The target is a DUF4399 domain-containing protein from a Gemmatimonadota bacterium.

Target sequence: MVLGCGGGGDTQEADAGMAEEAAVPARVTITQPADGAVVDAGPVLFVMETEGLEIVEAGNMNPGTGHHHLVVNGDIDWALPVPNDPGVHYHMGLAQTEFTIEDLTPGEHRVISVVADGVHIPLDPPVADTITITVR

Starting minibinder sequence: VKAREAAKYLAYRVIKRFERRGRKLTLEDIKAYEEIFYKYSKSYDEEMRKIVEYFIEELYEIYKKQQKQ

In silico complex, binder last:
Amino acid sequence: MVLGCGGGGDTQEADAGMAEEAAVPARVTITQPADGAVVDAGPVLFVMETEGLEIVEAGNMNPGTGHHHLVVNGDIDWALPVPNDPGVHYHMGLAQTEFTIEDLTPGEHRVISVVADGVHIPLDPPVADTITITVR
Amino acid sequence: VKAREAAKYLAYRVIKRFERRGRKLTLEDIKAYEEIFYKYSKSYDEEMRKIVEYFIEELYEIYKKQQKQ
């Protein structure tokens, strides 16, 4: 429980000012594979790390929570729920923070990790990370 | 009661998101919500199912009001 008005002045004390009312801004990072990684054909493990939110099961509508989706070679319509089409979308509805994709074909893949709310709508502001990997 | 209130709040959030992105709610958008939610329907408990159903009704009502402006 930290208080302080980082106020209109917004001077240097970022840490003190940030603690007054705001939670840490939410973010997600795909920590494995690394962006630009070249991996062998077969199962590929994706690992996500988050900050500023709690990863929970799908269906949980609590503020400050969400769950992971992966989108492979697809786009996200930020106004709509994340689709669940096989081979394009992968859903971590049991609060998983890792997921193994087993069906990547050889070639380049663009992978988006996005955090969505309990009804699968992307968080707003967006909490997402994008990498490109190459399967050989 | 509670599910309908949650659905109205969800619809409000979604509409604010559309507005912020300069995007107008369309019938195609509502159908997309229906189709995508259907693909998740096995994971919904009874309360969540009610929320989703009421939310879709709210989107249709908002769409109708936009057409009468």
């Amino acid at each position: 429980m930290v208080l302080g008005c980082g106020g209109g002045g917004d001077t240097q004390e970022a840490d003190a000012g940030m603690a007054e009312e705001a939670a840490v801004p939410a973010r997600v990072t795909i920590t494995q594979p690394a962006d630009g990684a070249v991996v062998d054909a077969g199962p590929v493990l994706f690992v996500m790390e988050t900050e500023g939110l709690e990863i929970v099961e799908a269906g949980n509508m609590n503020p400050g929570t969400g769950h992971h989706h992966l989108v492979v070679n697809g786009d996200i319509d930020w106004a709509l729920p994340v689709p669940n089409d096989p081979g394009v979308h992968y859903h971590m509805g049991l609060a998983q923070t890792e997921f193994t994709i087993e069906d990547l074909t050889p070639g380049e893949h663009r992978v988006i990790s996005v955090v969505a709310d309990g009804v699968h709508i992307p968080l707003d502001p967006p909490v997402a990370d994008t990498i490109t990997i190459t399967v050989r | 009661v509670k599910a309908r209130e949650a659905a109205k709040y969800l619809a409000y959030r979604v509409i604010k998101r559309f507005e912020r992105r300069g995007r107008k709610l369309t019938l195609e958008d509502i159908k997309a919500y229906e189709e995508i939610f259907y693909k998740y329907s096995k994971s919904y408990d009874e309360e969540m199912r009610k929320i989703v159903e009421y939310f879709i009704e709210e989107l249709y009502e908002i769409y109708k009001k936009q057409q009468k402006q």

Every structure described here, and every gain, loss or neutral effect, was computed rather than measured.

## Variant 1: Arg23 to Lys

The binder's Arg23, in a loop, formed a salt bridge with the target's Asp77. In silico, swapping it for Lys lowered affinity, so the starting design remained the template. Lys23 found no lasting partner. The charge was unchanged, which suggests that the bridge needed arginine's longer reach or its broad guanidinium group.

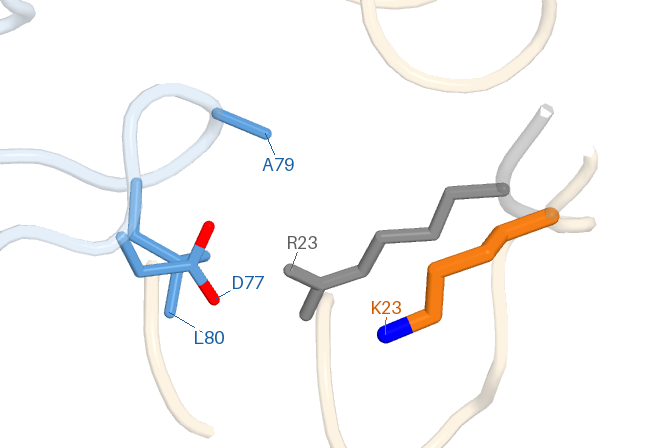
Arg23 to Lys, with the old side chain in gray, the new one in orange, and target residues Asp77, Ala79 and Leu80 in blue. Only one of the repeated predictions is pictured each time, with dashes for its possible hydrogen bonds; the text follows the consensus of the predictions, so the two can differ.

## Variant 2: Ser43 to Asp

Ser43, in the binder's second helix, had no stable contact with the target. Relative to the template, Asp was predicted to make the interaction stronger, and this variant became the template. Asp43 only grazed the target's His91, while binder Arg17 lost its salt bridge to target Asp124 and binder Tyr44 left target His120. A carboxylate may suit the neighboring histidines, but these contacts did not explain the gain.

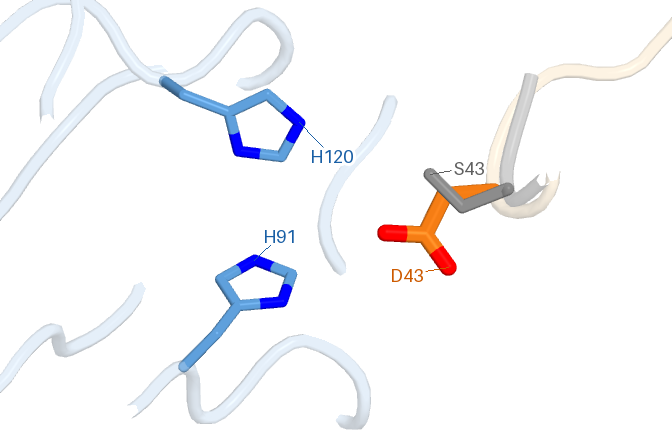
Ser43 to Asp, beside the target's His91 and His120.

## Variant 3: Tyr40 to Gln

Tyr40, in the binder's second helix, nestled against the target's His69, Asn84, His91 and His120 and hydrogen-bonded to the backbone of Val82 and Pro83. The computed binding call for Gln was a large loss, and Tyr stayed. On the target, Gln40 kept Val82, Asn84 and His120, even adding a hydrogen bond to the last, but gave up His69, Pro83 and His91. A flexible amide probably could not fill the histidine-lined site as the ring had.

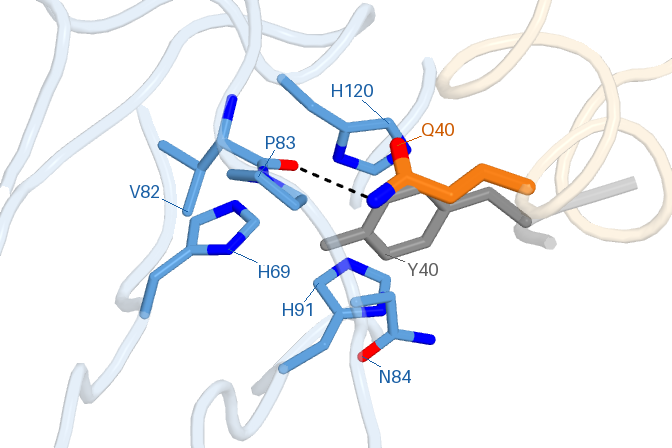
Tyr40 to Gln, among the target's His69, Val82, Pro83, Asn84, His91 and His120.

## Variant 4: Ile30 to Val

Ile30, in the binder's second helix, made no persistent contact with the target. Were Val adopted, the target was expected to be held about equally tightly, and the template kept Ile. Val30 also stayed clear, although binder Arg17 picked up target Ile121. Trimming a carbon away from the interface apparently mattered little.

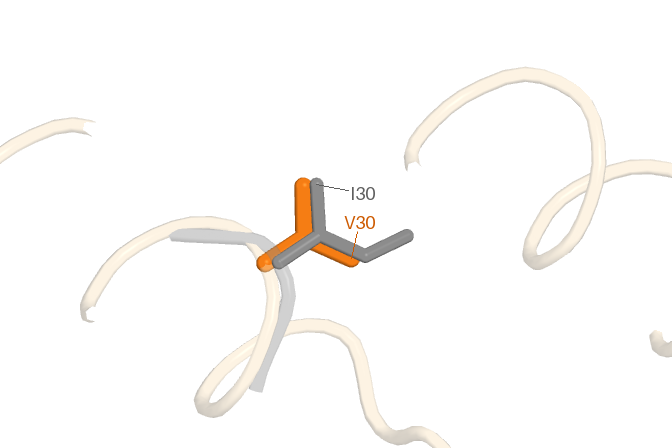
Ile30 to Val, with no target residue near enough to draw.

## Variant 5: Arg17 to Ser

From the binder's first helix, Arg17 hydrogen-bonded to the backbone of the target's Trp78 and Pro122 and leaned on its Ala79 and Asp124. In silico, Ser left affinity about the same, and the swap was not kept. Ser17 merely brushed target Ala79 and Asp124. Well connected as the arginine looked, its bonds may only have repaid the cost of ordering and desolvating a long, charged side chain.

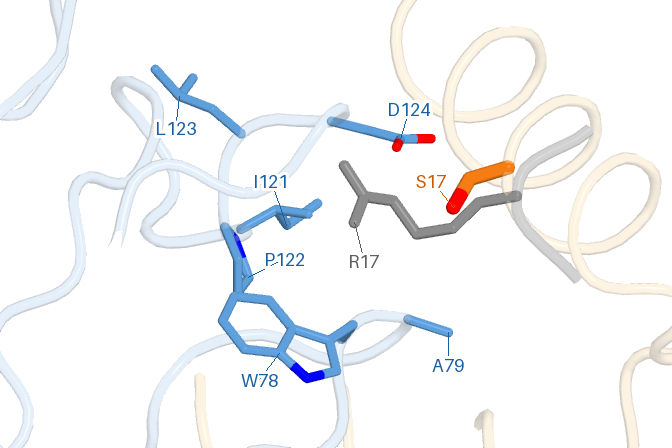
Arg17 to Ser, near the target's Trp78, Ala79, Pro122 and Asp124.

## Variant 6: Arg17 to Phe

The same binder arginine, with its bonds to the target backbone at Trp78 and Pro122, was next swapped for Phe. Relative to the template, the modelled interaction was far weaker, so Arg stayed. Phe17 lay against the target's Trp78, Ala79 and Asp124, and binder Arg21 lost its contact with that tryptophan. Since Ser had shed the same hydrogen bonds harmlessly, the likelier trouble was a bulky, nonpolar ring crowding Arg21 and sitting against a carboxylate.

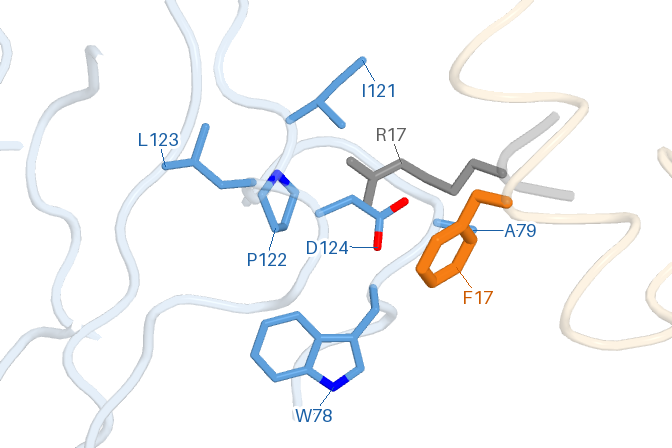
Arg17 to Phe, near the target's Trp78, Ala79, Pro122 and Asp124.

## Variant 7: Lys39 to Gly

Lys39, in the binder's second helix, made a salt bridge with the target's Asp85. The predicted binding call for Gly was essentially no change, and the template stood. Gly39 had no regular partner, and binder Arg17 traded target Ala79 for Ile121. The bridge was probably worth little, as is common when water competes for both charges.

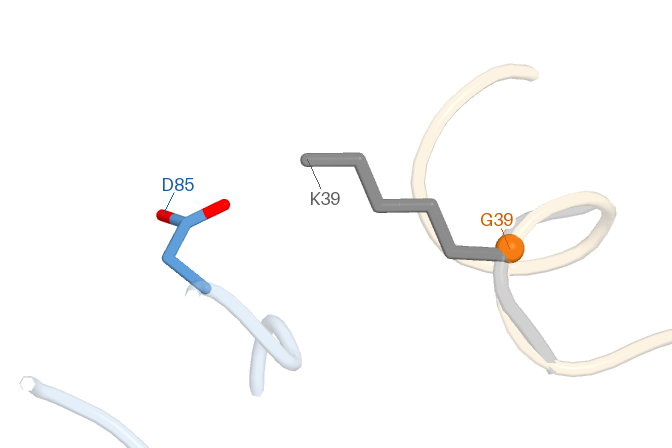
Lys39 to Gly, with the target's Asp85.

## Variant 8: Ile36 to Phe

Ile36, in the binder's second helix, rested on the target's Pro81 and Pro83. With Phe in its place, the target was predicted to be held far more weakly, and the swap was dropped. Phe36 met the same prolines, and binder Met48 even gained target Met61, so the contacts alone did not account for the loss. Perhaps the rigid prolines could not accommodate a larger, flatter side chain comfortably.

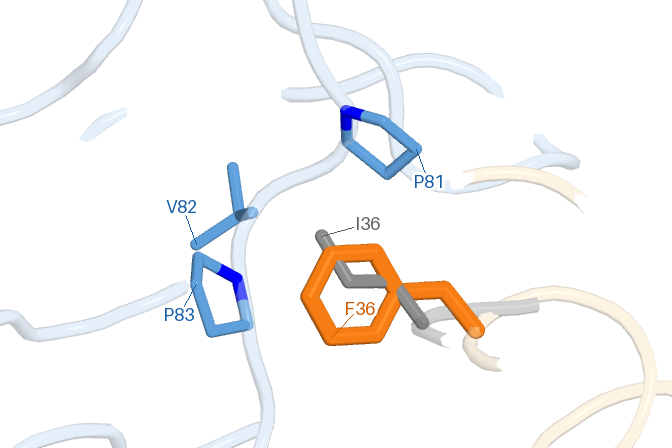
Ile36 to Phe, with the target's Pro81, Val82 and Pro83.

## Variant 9: Arg20 to Lys, Met48 to Leu, Lys68 to Gln

In the binder's first helix, Arg20 formed a salt bridge with target Asp124. In its third, Met48 touched target Gly59 and Val119, while Lys68 had no lasting partner. In silico, the swaps together raised affinity, and all were carried forward.

Lys20 and Leu48 kept their predecessors' contacts, and Gln68 stayed free. Elsewhere, binder Asp43 gained contact with target Ala58 and a hydrogen bond to target His120, and binder Tyr44 reached target Val119. Binder Leu10 and Arg17 let go of target Val119 and Asp124, respectively. The end of the second helix may have seated better, but no single swap could be credited.

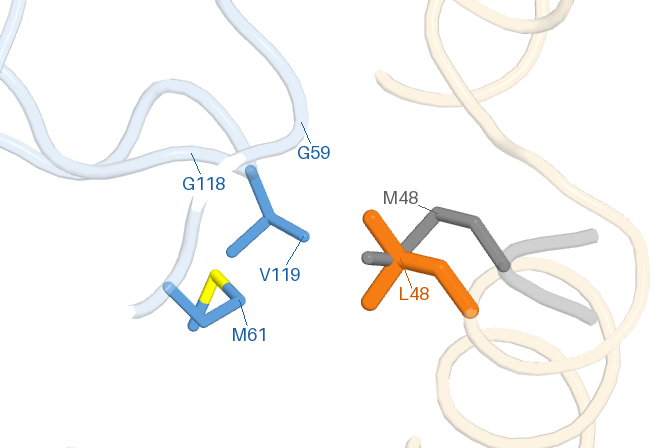
Met48 to Leu, with the target's Gly59, Met61, Gly118 and Val119.

## Variant 10: Ile36 to Thr, Asp43 to Ser, Leu48 to Met

Binder Ile36 covered target Pro81 and Pro83, binder Asp43 engaged target Ala58 and His120, and binder Leu48 touched target Gly59 and Val119. The computed binding call for the combined swaps was a large loss, and none was kept. Thr36 retained only Pro81, Met48 only Gly59, and Ser43 nothing stable. Target Val119 also lost binder Tyr44, though it regained binder Leu10. Packing thinned in several places at once, so the blame could not be apportioned.

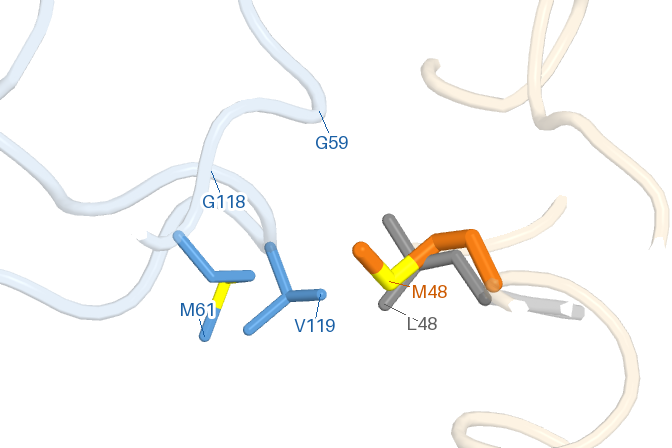
Leu48 to Met, with the target's Gly59, Met61, Gly118 and Val119.

## Variant 11: Phe37 to Met

Phe37, in the binder's second helix, lay against the target's Pro81 and Val119. With Met adopted, the target was expected to be held more tightly, and this variant became the template. Met37 kept those partners and added target Ile121. Binder Arg17 also reached Ile121, and binder Leu10 returned to Val119. The flexible thioether chain probably followed this hydrophobic surface better than a rigid ring.

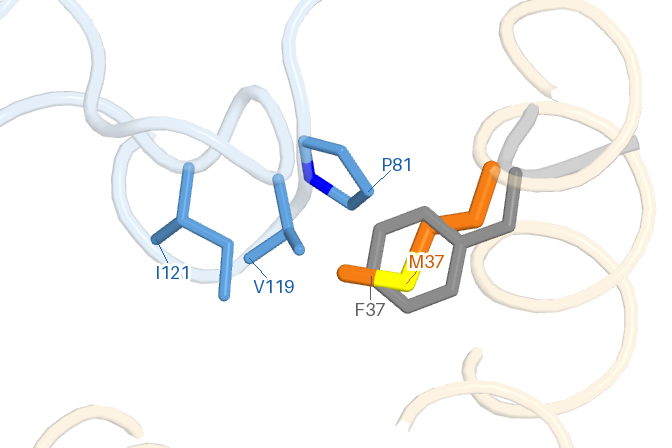
Phe37 to Met, with the target's Pro81, Val119 and Ile121.

## Variant 12: Tyr44 to Trp

Tyr44, in the loop after the binder's second helix, rested on the target's Val119 and His120. In silico, Trp lowered affinity, and Tyr stayed. Trp44 did not settle on the target, and binder Asp43 lost target Ala58 and His120, hydrogen bond included. The indole apparently did not fit where the phenol had, and its neighbor came away with it.

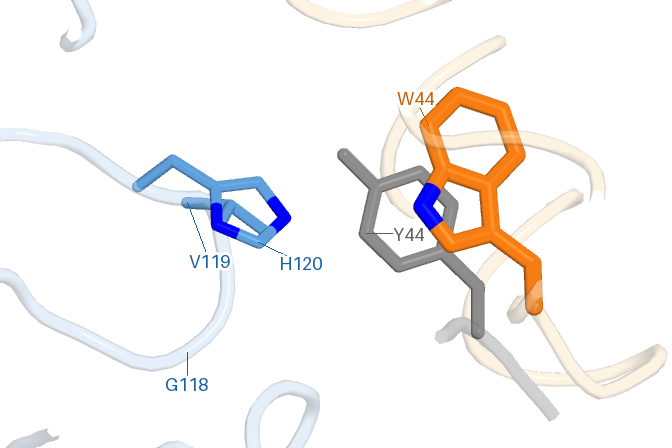
Tyr44 to Trp, with the target's Gly118, Val119 and His120.

## Variant 13: Leu10 to Asp

Leu10, in the binder's first helix, contacted the target's Val119. Relative to the template, Asp made the predicted interaction far weaker and was discarded. Asp10 only skimmed target Met61, and binder Arg17 lost target Ile121. The swap removed a hydrophobic contact and probably put a charge where it was costly to strip away water.

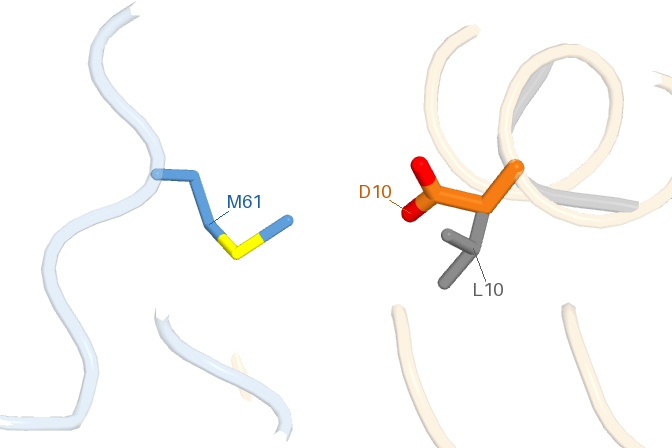
Leu10 to Asp, with the old binder overlaid on the new pose and the target's Met61 drawn.

## Variant 14: Asp43 to Ser

The binder's Asp43 sat against the target's Ala58 and His120 and hydrogen-bonded to the histidine. The computed binding call for restoring Ser, this time alone, was a loss, so Asp stayed. Ser43 made only glancing contact with target Ala58, Gly59 and His120. This agreed with variant 2 and suggested that the longer, charged side chain was the better partner for the histidine.

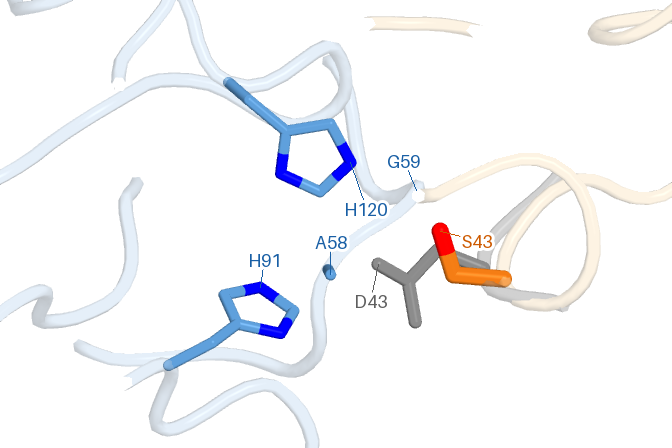
Asp43 to Ser, with the target's Ala58, Gly59, His91 and His120.

## Variant 15: Ala7 to Gly

Ala7, in the binder's first helix, had no regular contact with the target. Were Gly adopted, the target was predicted to be held about as tightly, and the template kept Ala. Gly7 likewise stayed off the interface. Glycine tends to loosen helices, but no such cost was evident here.

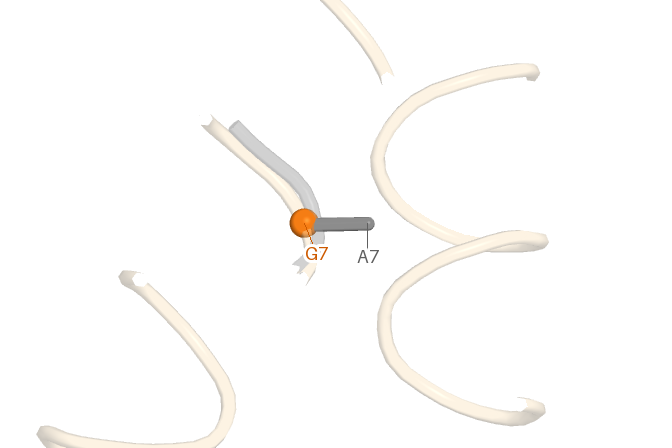
Ala7 to Gly, with no target residue near enough to draw.

## Variant 16: Arg17 to Asn

The binder's Arg17 still bonded to the target backbone at Trp78 and Pro122 and now also touched target Ile121. In silico, Asn did not appreciably alter affinity, and Arg remained. Asn17 kept only the hydrogen bond to Trp78. As with Ser, a small polar residue seemed to be enough here.

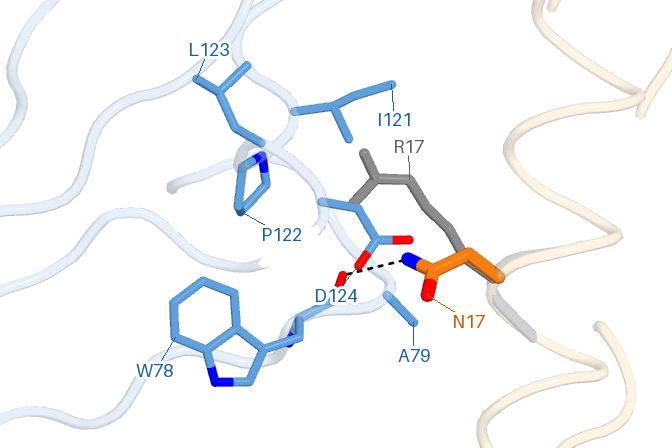
Arg17 to Asn, near the target's Trp78, Ile121 and Pro122.

## Variant 17: Tyr44 to Val

The binder's Tyr44, lying on the target's Val119 and His120, was swapped for the smaller Val. Relative to the template, the modelled interaction was weaker, and Tyr stayed. Val44 made no lasting contact, and binder Asp43 again lost target Ala58 and His120. With larger and smaller replacements behaving alike, tyrosine's particular shape probably both fitted the target and held Asp43 in place.

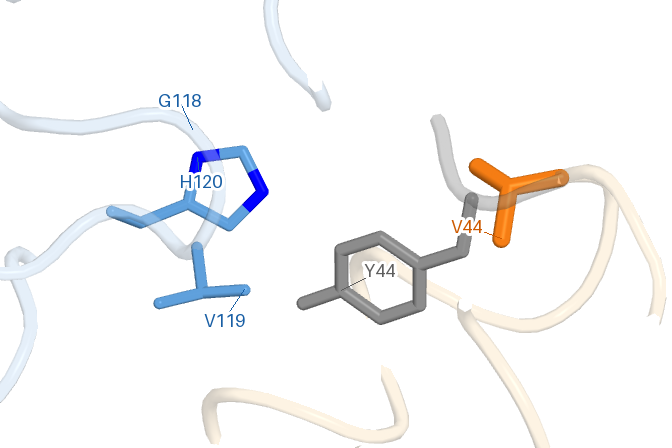
Tyr44 to Val, with the target's Gly118, Val119 and His120.

## The best design and what the predictions favor

The best design was variant 11: VKAREAAKYLAYRVIKRFEKRGRKLTLEDIKAYEEIMYKYSKDYDEELRKIVEYFIEELYEIYKKQQQQ

It carried Arg20 to Lys, Phe37 to Met, Ser43 to Asp, Met48 to Leu and Lys68 to Gln. It was predicted to bind far better than the starting design, and its interface was modelled with confidence.

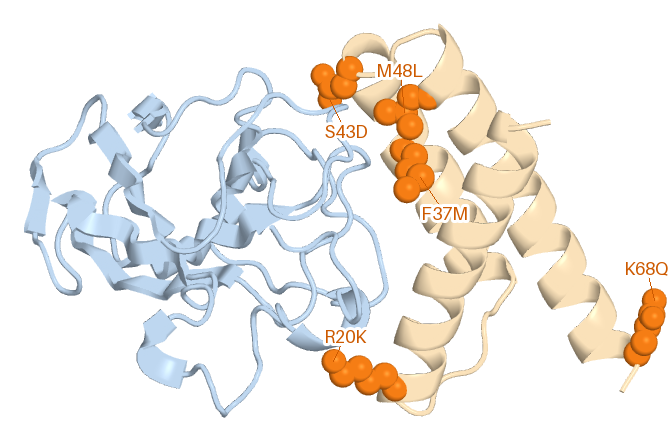
The whole final complex, with the target in pale blue, the binder in pale orange and the side chains that differ from the start as orange spheres.

The predictions favor a binder whose second helix and following loop fit closely against the target's loops around Pro81 and Val119. On the binder, that means Tyr40 among the target's histidines, a medium-sized aliphatic Ile36 on its prolines, and a flexible, hydrophobic Met37 spanning target Pro81, Val119 and Ile121. Binder Asp43 and Tyr44 appear to work together at target His120, while binder Leu10 covers target Val119. Binder Leu48 shares that patch, though it was never tested alone, and binder Tyr33 and Arg13 made contacts whose worth was not tested at all.

Among the binder's other charged residues, the predictions prefer Arg23 to Lys opposite target Asp77, but tolerate losing the Lys39 salt bridge and accept small polar residues in place of Arg17. They disfavor Phe at binder positions 17 and 36, an acidic residue at 10, Gln at 40, Ser at 43, and either Trp or Val at 44.